The target is a MerR family transcriptional regulator from Actinomycetes.

Target sequence: MSQDSAEQIDISADRHIQIGEVAERTELSIKTIRHYDDVGLVTPTERSVGGFRLYTETDVQRLLVIRRMKPLGFTLDEMRQLLGSLAILDSDAQGQDKAAAQAFLAECHT

Starting nanobody, numbered sequentially along the chain: EVQLVESGGGLVQPGGSLRLSCAASGRTSSTVAMGWYRQAPGKGRELVAGILGPGGATGYADSVKGRFTISRDNAKNTLYLQMNSLRPEDTAVYYCAFLVATYVDGVLETYDYWGQGTLVTVSS

In silico complex, binder last:
């Protein structure tokens, strides 16, 4: 009884958004959103068992940033650099995460 | 928490040049893009030039490519728009904008900060 309901409730469903809702919220076509996945610009966090793309709220916000910049003709590589800078902001809990990342990078160079 | 003040607008003849400045103050460390918008009388606001935060890549709307140059001086925390070969259709209020991004509880949030605008009139 409750096990069937639990199996249909993905514990990440309240964090995950399918491509149709992403398109509605971003006002981008599904084709455009798939293209951004195909070229590695904005990739879904997960795929469902049925193969559907699952996006997060952060992925939607990344798409909205890209949409704002679209009239200015930036390249895909420039957009990747922009999105990479947003990931650095995610480590904004700041000194400890940066210190750990820097120590890891130093270890990899040796 | 970011304050932006534009200056440098004025009256200029067609073919003339003008340089706009945008002085930024407050917490600008999370700025991921900066740009200039303009709004002509009776029209919507349009993005005409932008700089991406890291790397400093610049982009322009087709209507201003080759005539306008966006730049920044990080030491002065100031964004510039050099406008050359001005035309009557460039007449507008020009707004500086900073796009700030941060994470709140693991979710990316973005904020737009705007100046009050500076008027550019291109007329003989």
């Amino acid at each position: 009884m409750s096990q069937d309901s639990a199996e249909q409730i993905d514990i990440s469903a309240d964090r995950h958004i399918q491509i149709g809702e992403v398109a509605e919220r971003t006002e981008l076509s599904i084709k455009t959103i798939r293209h951004y996945d195909d070229v590695g610009l904005v990739t879904p966090t997960e795929r469902s068992v049925g193969g559907f793309r699952l996006y997060t709220e952060t992925d939607v916000q990344r798409l909205l940033v890209i949409r704002r910049m679209k009239p200015l003709g930036f390249t895909l590589d420039e957009m990747r650099q922009l999105l990479g800078s947003l990931a650095i902001l995610d480590s904004d809990a700041q000194g400890q995460d940066k210190a750990a990342a820097q120590a890891f990078l130093a270890e990899c160079h040796t | 928490e970011v304050q932006l003040v534009e200056s440098g607008g004025g009256l200029v003849q067609p073919g003339g040049s003008l340089r706009l400045s945008c002085a930024a103050s407050g917490r600008t460390s999370s700025t991921v893009a900066m740009g200039w918008y303009r709004q002509a009388p009776g029209k919507g606001r349009e993005l005409v030039a932008g700089i991406l935060g890291p790397g400093g890549a610049t982009g322009y709307a087709d209507s201003v490519k080759g005539r306008f140059t966006i730049s920044r001086d990080n030491a002065k925390n100031t964004l510039y728009l050099q406008m050359n070969s001005l035309r009557p259709e460039d007449t507008a209020v020009y707004y500086c904008a900073f796009l700030v991004a941060t994470y709140v509880d693991g979710v990316l949030e973005t904020y737009d900060y705007w100046g009050q605008g500076t008027l550019v009139t291109v007329s003989s």

All structures and binding outcomes here are computed predictions, and none has been tested by experiment.

## Trial 1: L52M and G106A

With L52M in CDR2 and G106A in CDR3, the modelled interaction gets weaker. M52 keeps leucine's contacts with target F74, E78 and L82 and adds M79, but A106 loses glycine's backbone hydrogen bond to target T58. That loss may outweigh the extra packing. The starting design remains the parent, the best design so far.

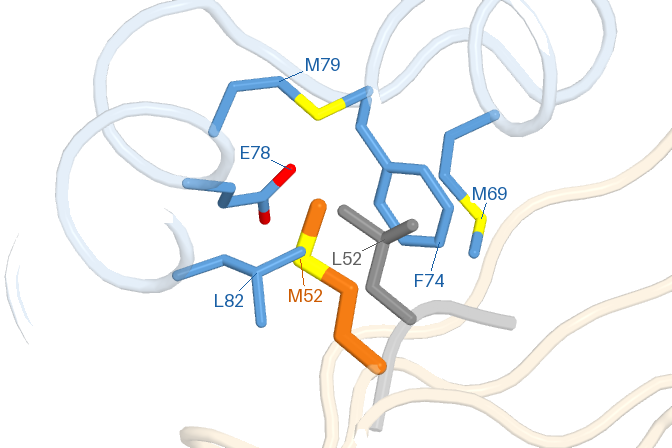
L52M near target F74, E78, M79 and L82, with the old side chain gray, the new one orange and target residues blue. These views use one predicted model apiece and draw its polar contacts as dashes; the text follows the consensus of the predictions, so the two can differ.

## Trial 2: V32F and G50D

V32F in CDR1 and G50D in CDR2 rank far lower. In the parent, V32 rests against target L82 and L86, while G50 grazes target L72 and F74. The variant cannot be placed reliably, so crowding by the ring and a poorly accommodated charge are only possible explanations.

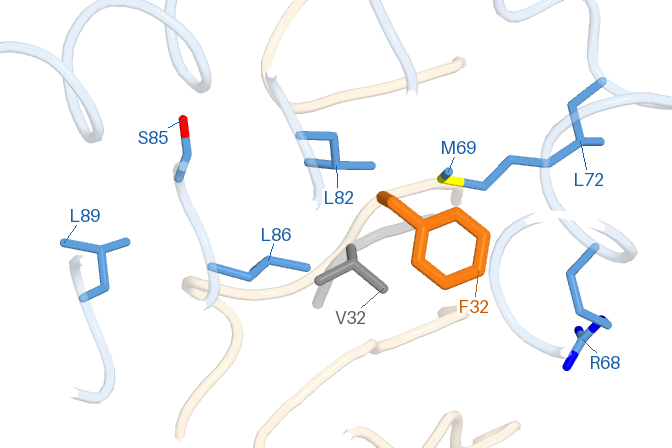
V32F with target M69, L82 and L86.

## Trial 3: V32I, G53R and G55Y

Combining V32I in CDR1 with G53R and G55Y in CDR2 is expected to enhance affinity. The longer I32 keeps target L82 and L86 and also reaches V65. Neither glycine has a steady partner, whereas Y55 lies against target Q81, and R53 forms a salt bridge to target E107, hydrogen bonds to S85 and F104, and packing with F104 and C108. Any of these gains could contribute, and all three changes enter the new parent.

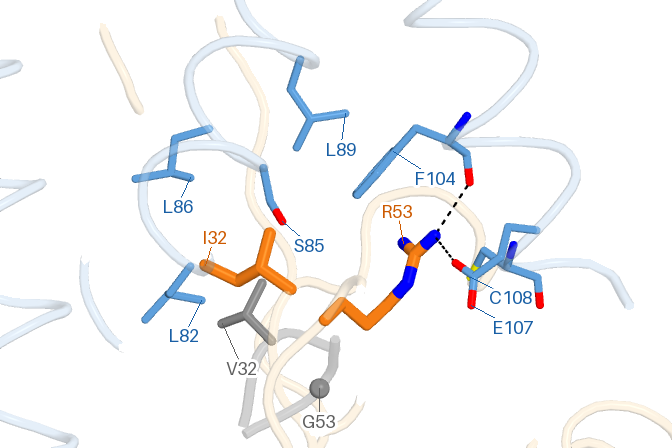
V32I and G53R among target L82, S85, L86, F104 and E107.

## Trial 4: S30L, Y103W and V107S

The design carrying S30L in CDR1 and Y103W and V107S in CDR3 is predicted to bind more weakly. W103 preserves tyrosine's contacts, and position 30 stays peripheral. However, the small, polar S107 gives up valine's packing against target E57, and neighbouring binder L108 loses its hold on target T58. A loosened CDR3 is a plausible cause.

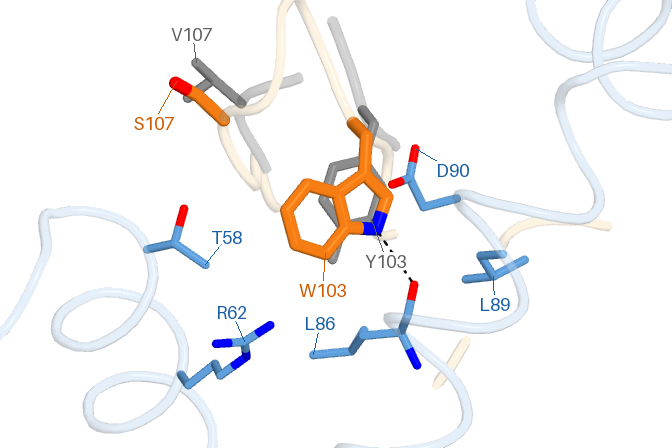
Y103W and V107S near target T58, L86 and D90, with the old binder laid onto the new pose.

## Trial 5: S29N, G59N and G106R

S29N, G59N and G106R, one in each CDR, make the modelled interaction much weaker. N29 remains marginal and N59 gains a hydrogen bond to the backbone of target L72, but R106 loses the backbone bond to target T58. The binder shifts, and its I32 leaves target V65 and L86. Both alanine and arginine at 106 lose the same bond, suggesting that the loop relies on glycine's flexibility.

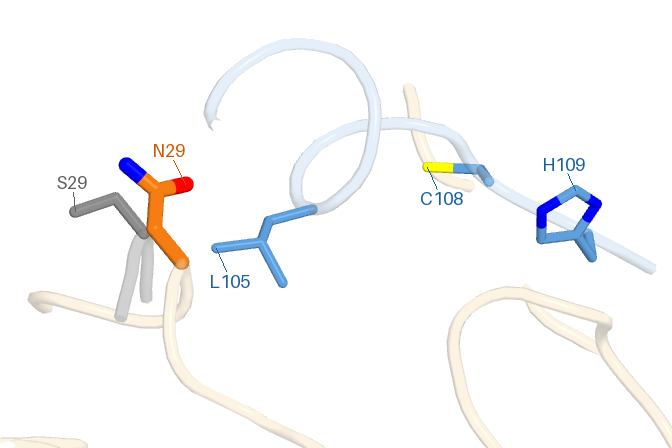
S29N near target L105, C108 and H109.

## Trial 6: P54G, Y55R and L108I

P54G and Y55R in CDR2, with L108I in CDR3, are expected to reduce affinity sharply. G54 loses proline's contact with target F104, while R55 still meets target Q81. Isoleucine branches closer to the backbone than leucine, which may explain why I108 loses target Q61, R62 and the backbone hydrogen bond to T58.

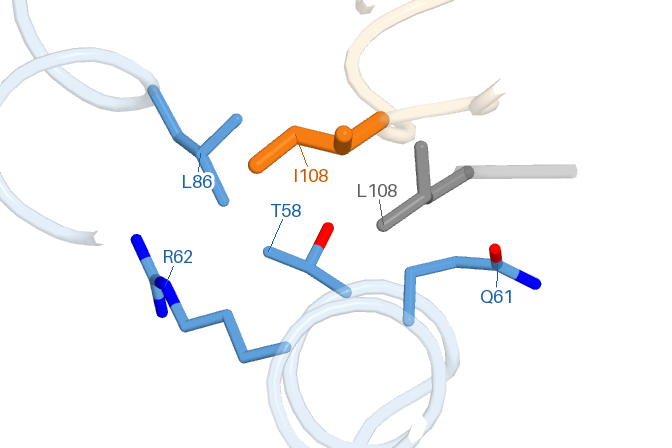
L108I with target T58, Q61, R62 and L86.

## Trial 7: A33L and T110V

A33L in CDR1 and T110V in CDR3 leave the ranking essentially unchanged. Where threonine only brushes the target, V110 sits against Q61 and V65 and makes a backbone hydrogen bond to Q61. L33 adds little contact. Binder L52 and L108 lose some packing, perhaps cancelling the gain, and the parent stays.

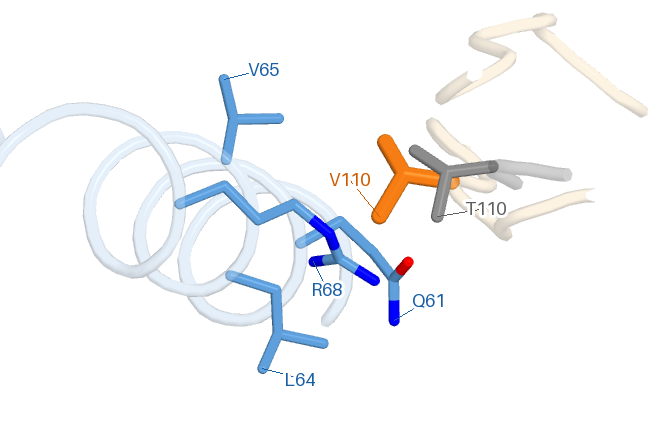
T110V near target Q61, V65 and R68.

## Trial 8: Y55Q and L108V

Y55Q in CDR2 together with L108V in CDR3 ranks lower. Q55 retains target Q81, but the binder shifts and V108 trades all of leucine's contacts, including the bond to target T58, for target L89. Like isoleucine, valine branches early and seems a poor substitute here.

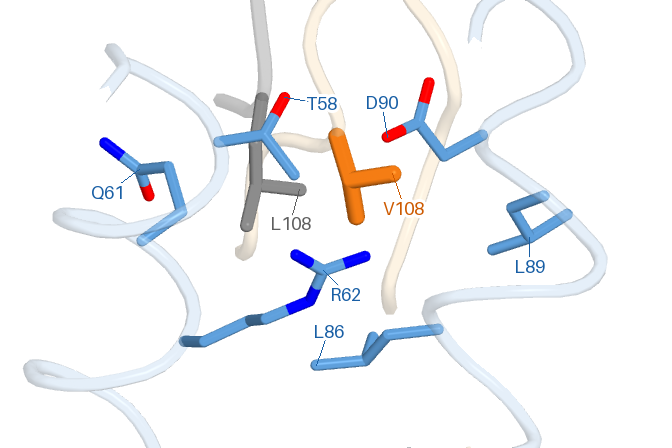
L108V among target T58, Q61, R62, L86 and L89.

## Trial 9: A33L, E109L and T110V

When A33L and T110V return alongside E109L in CDR3, the design is predicted to bind more tightly. The binder shifts, with V110 again engaging target Q61 and V65. Only E109L separates this design from trial 7, so it makes the difference in this setting. Contacts hardly explain why: glutamate has no steady partner and leucine merely grazes target Q61. Removing the charge may help. All three changes join the parent.

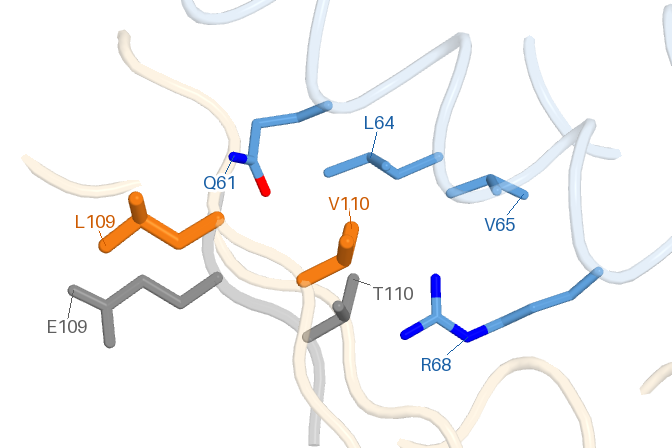
T110V and E109L beside target Q61, L64, V65 and R68.

## Trial 10: Y55T, L99E and D112E

The modelled interaction weakens with Y55T in CDR2 and L99E and D112E in CDR3. T55 keeps target Q81, E112 keeps the salt bridge to target R68, and E99 adds another where leucine simply packs. The contacts show no clear cause, though stripping water from a charge at 99 may cost more than the bridge returns.

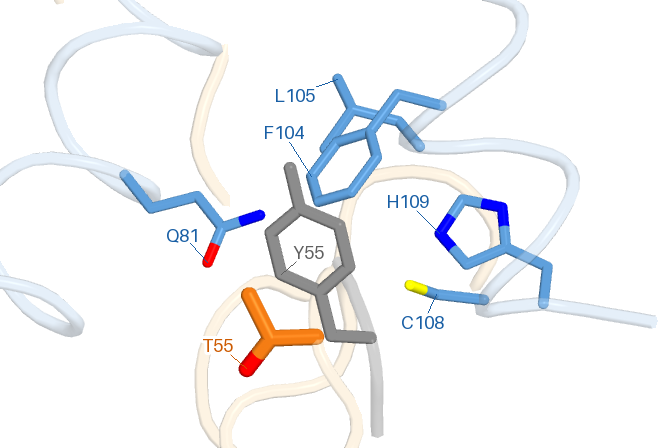
Y55T near target Q81 and F104.

## Trial 11: I32M, T102Q and Y103K

I32M in CDR1 plus T102Q and Y103K in CDR3 ranks far lower. M32 loses target V65, and Q102 loses threonine's hydrogen bond to target K98. K103 forms salt bridges with target D90 and D92 but gives up tyrosine's contact with L89 and its bond to the L86 backbone. Binder L108 also loses its bond to target T58. New charge pairs apparently cannot repay these losses.

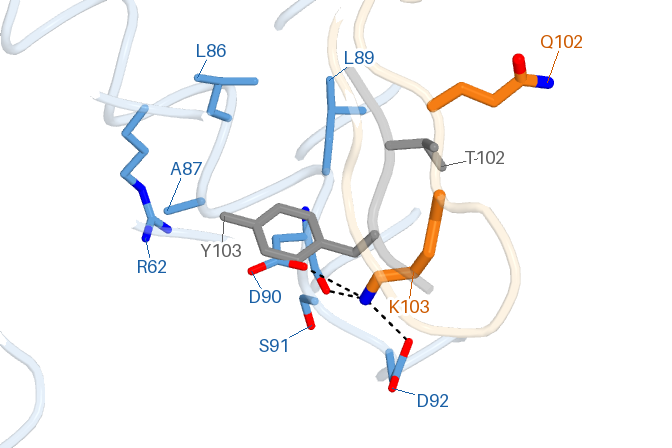
Y103K and T102Q near target L86, L89, D90 and D92.

## Trial 12: S29R, I32V and T58I

S29R and I32V in CDR1, with T58I in the binder's CDR2, are expected to reduce affinity. Positions 29 and 58 make only glancing contact before and after. The shorter V32 keeps target L82 but loses V65 and L86, consistent with isoleucine filling this space better. The binder also shifts, and its framework Y60 loses a backbone hydrogen bond to target L72.

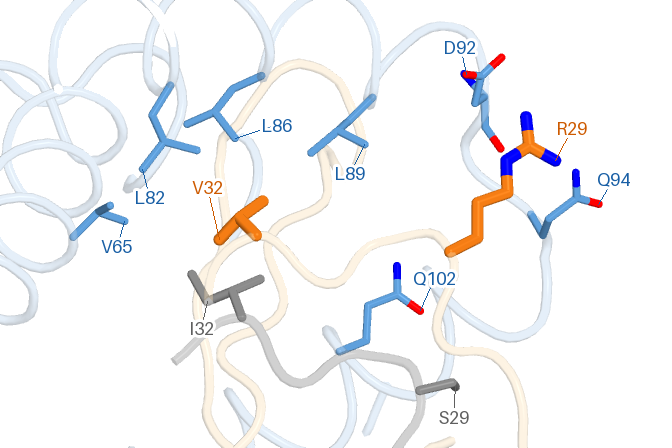
I32V and S29R with target V65, L82, L86 and Q94.

## Trial 13: T31N, L33W and V107N

Much weaker binding is predicted for T31N and L33W in CDR1 with V107N in CDR3. Position 31 still has no steady partner. W33 gains target M69, but N107 loses target E57 and binder V110 loses its bond to target Q61. The bulky ring may disturb nearby packing, and asparagine at 107, like serine, seems unable to replace valine.

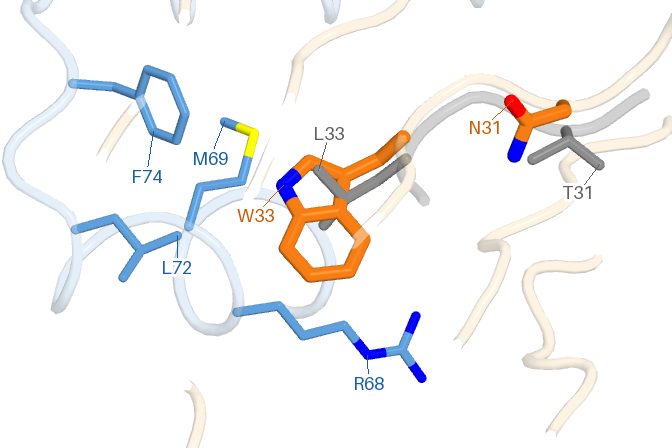
L33W and T31N with target R68, M69, L72 and F74.

## Trial 14: G59A, L99Y and Y103E

G59A in CDR2 with L99Y and Y103E in CDR3 ranks far below the parent. No dependable placement emerges, so the new contacts are unknown. Tyrosine may be too large where L99 meets target R68, and glutamate at 103 may repel target D90. An effect of A59, near target L72 and F74, cannot be excluded.

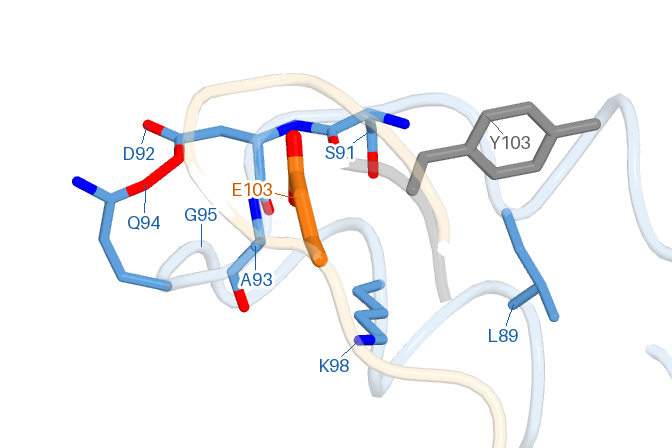
Y103E near target L89, D92 and K98, with the variant laid onto the parent's pose.

## Trial 15: T31S, P54Y and L99R

T31S, P54Y and L99R, one in each CDR, are expected to reduce affinity greatly. In the parent, T31 has no steady partner, P54 meets target L82 and L105, and L99 lies against target R68. Repulsion between R99 and that arginine is plausible, but the variant's position is too uncertain to assign blame.

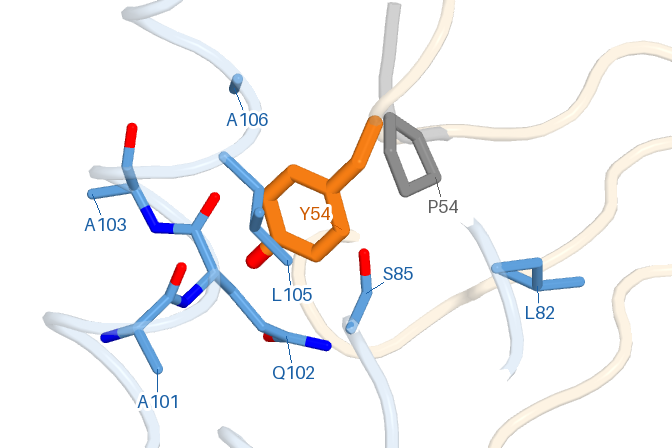
P54Y near target L82, S85 and L105, with the variant laid onto the parent's pose.

## Trial 16: L52V and P54Y

Pairing L52V with P54Y in CDR2 makes the modelled interaction stronger. V52 keeps target F74 but releases M69, and Y54 replaces proline's packing with light contact at target L82, S85 and L89. These local contacts do not explain the gain. It may come from the accompanying shift, which brings framework L47 against target P71. Both changes are kept, suggesting that P54Y alone does not account for trial 15.

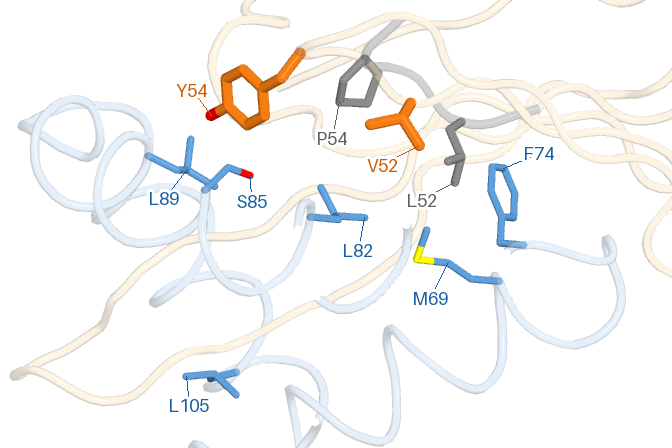
P54Y and L52V among target M69, F74, L82, S85 and L89.

## Trial 17: S30L, L109F and D112G

With S30L in CDR1 and L109F and D112G in CDR3, the design ranks far lower. The changes remove the side chains that hydrogen-bond to target D97 and pair with target R68, and enlarge the one resting on target L105. Losing the D112 salt bridge may matter, but without a reliable placement the cause stays open.

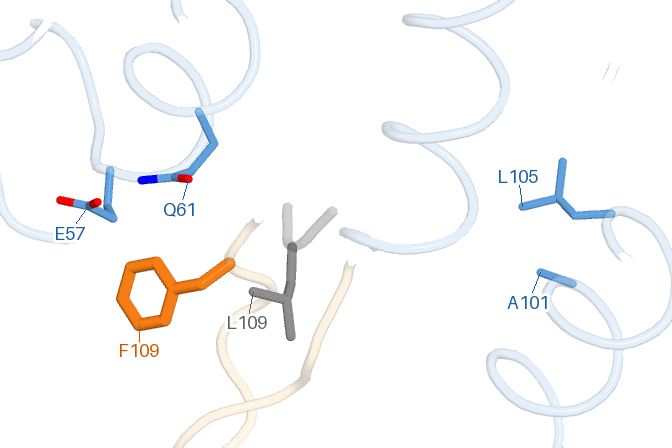
L109F near target E57, Q61, A101 and L105.

## What this target wants

The best design comes from trial 16 and ranks far higher than the start, with a confidently predicted interface. It carries V32I, A33L, L52V, G53R, P54Y, G55Y, E109L and T110V.

Final sequence: EVQLVESGGGLVQPGGSLRLSCAASGRTSSTILMGWYRQAPGKGRELVAGIVRYYGATGYADSVKGRFTISRDNAKNTLYLQMNSLRPEDTAVYYCAFLVATYVDGVLLVYDYWGQGTLVTVSS

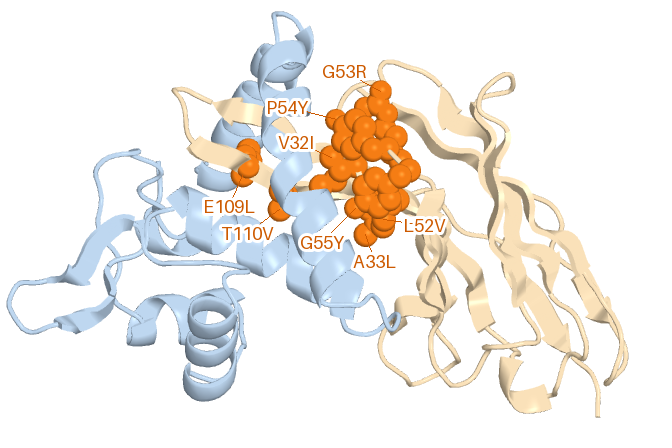
The final complex, with the target pale blue, the binder pale orange and side chains that differ from the start as orange spheres.

The predictions favor medium-sized hydrophobic side chains against the target's helices: I32 on V65 and L86, L33 and L99 on R68, V107 on E57, L108 on T58, Q61 and L86, L109 on L105, and V110 on V65. Binder L47 and V52 cover the target loop from P71 to F74.

They also favor preserving the polar links around this packing: backbone hydrogen bonds from binder Y60, L108 and V110 to target L72, T58 and Q61 respectively, the bond from Y103 to the backbone of target L86, and the salt bridge from D112 to target R68.

Because changes come in groups, the cautions are inferences. The predictions argue against large rings at binder positions 32 and 33, charges at 99 and 103, polar residues at 107, and replacing G106 or L108. An added salt bridge is no guarantee of a higher rank, so judge each change by what the whole interface keeps.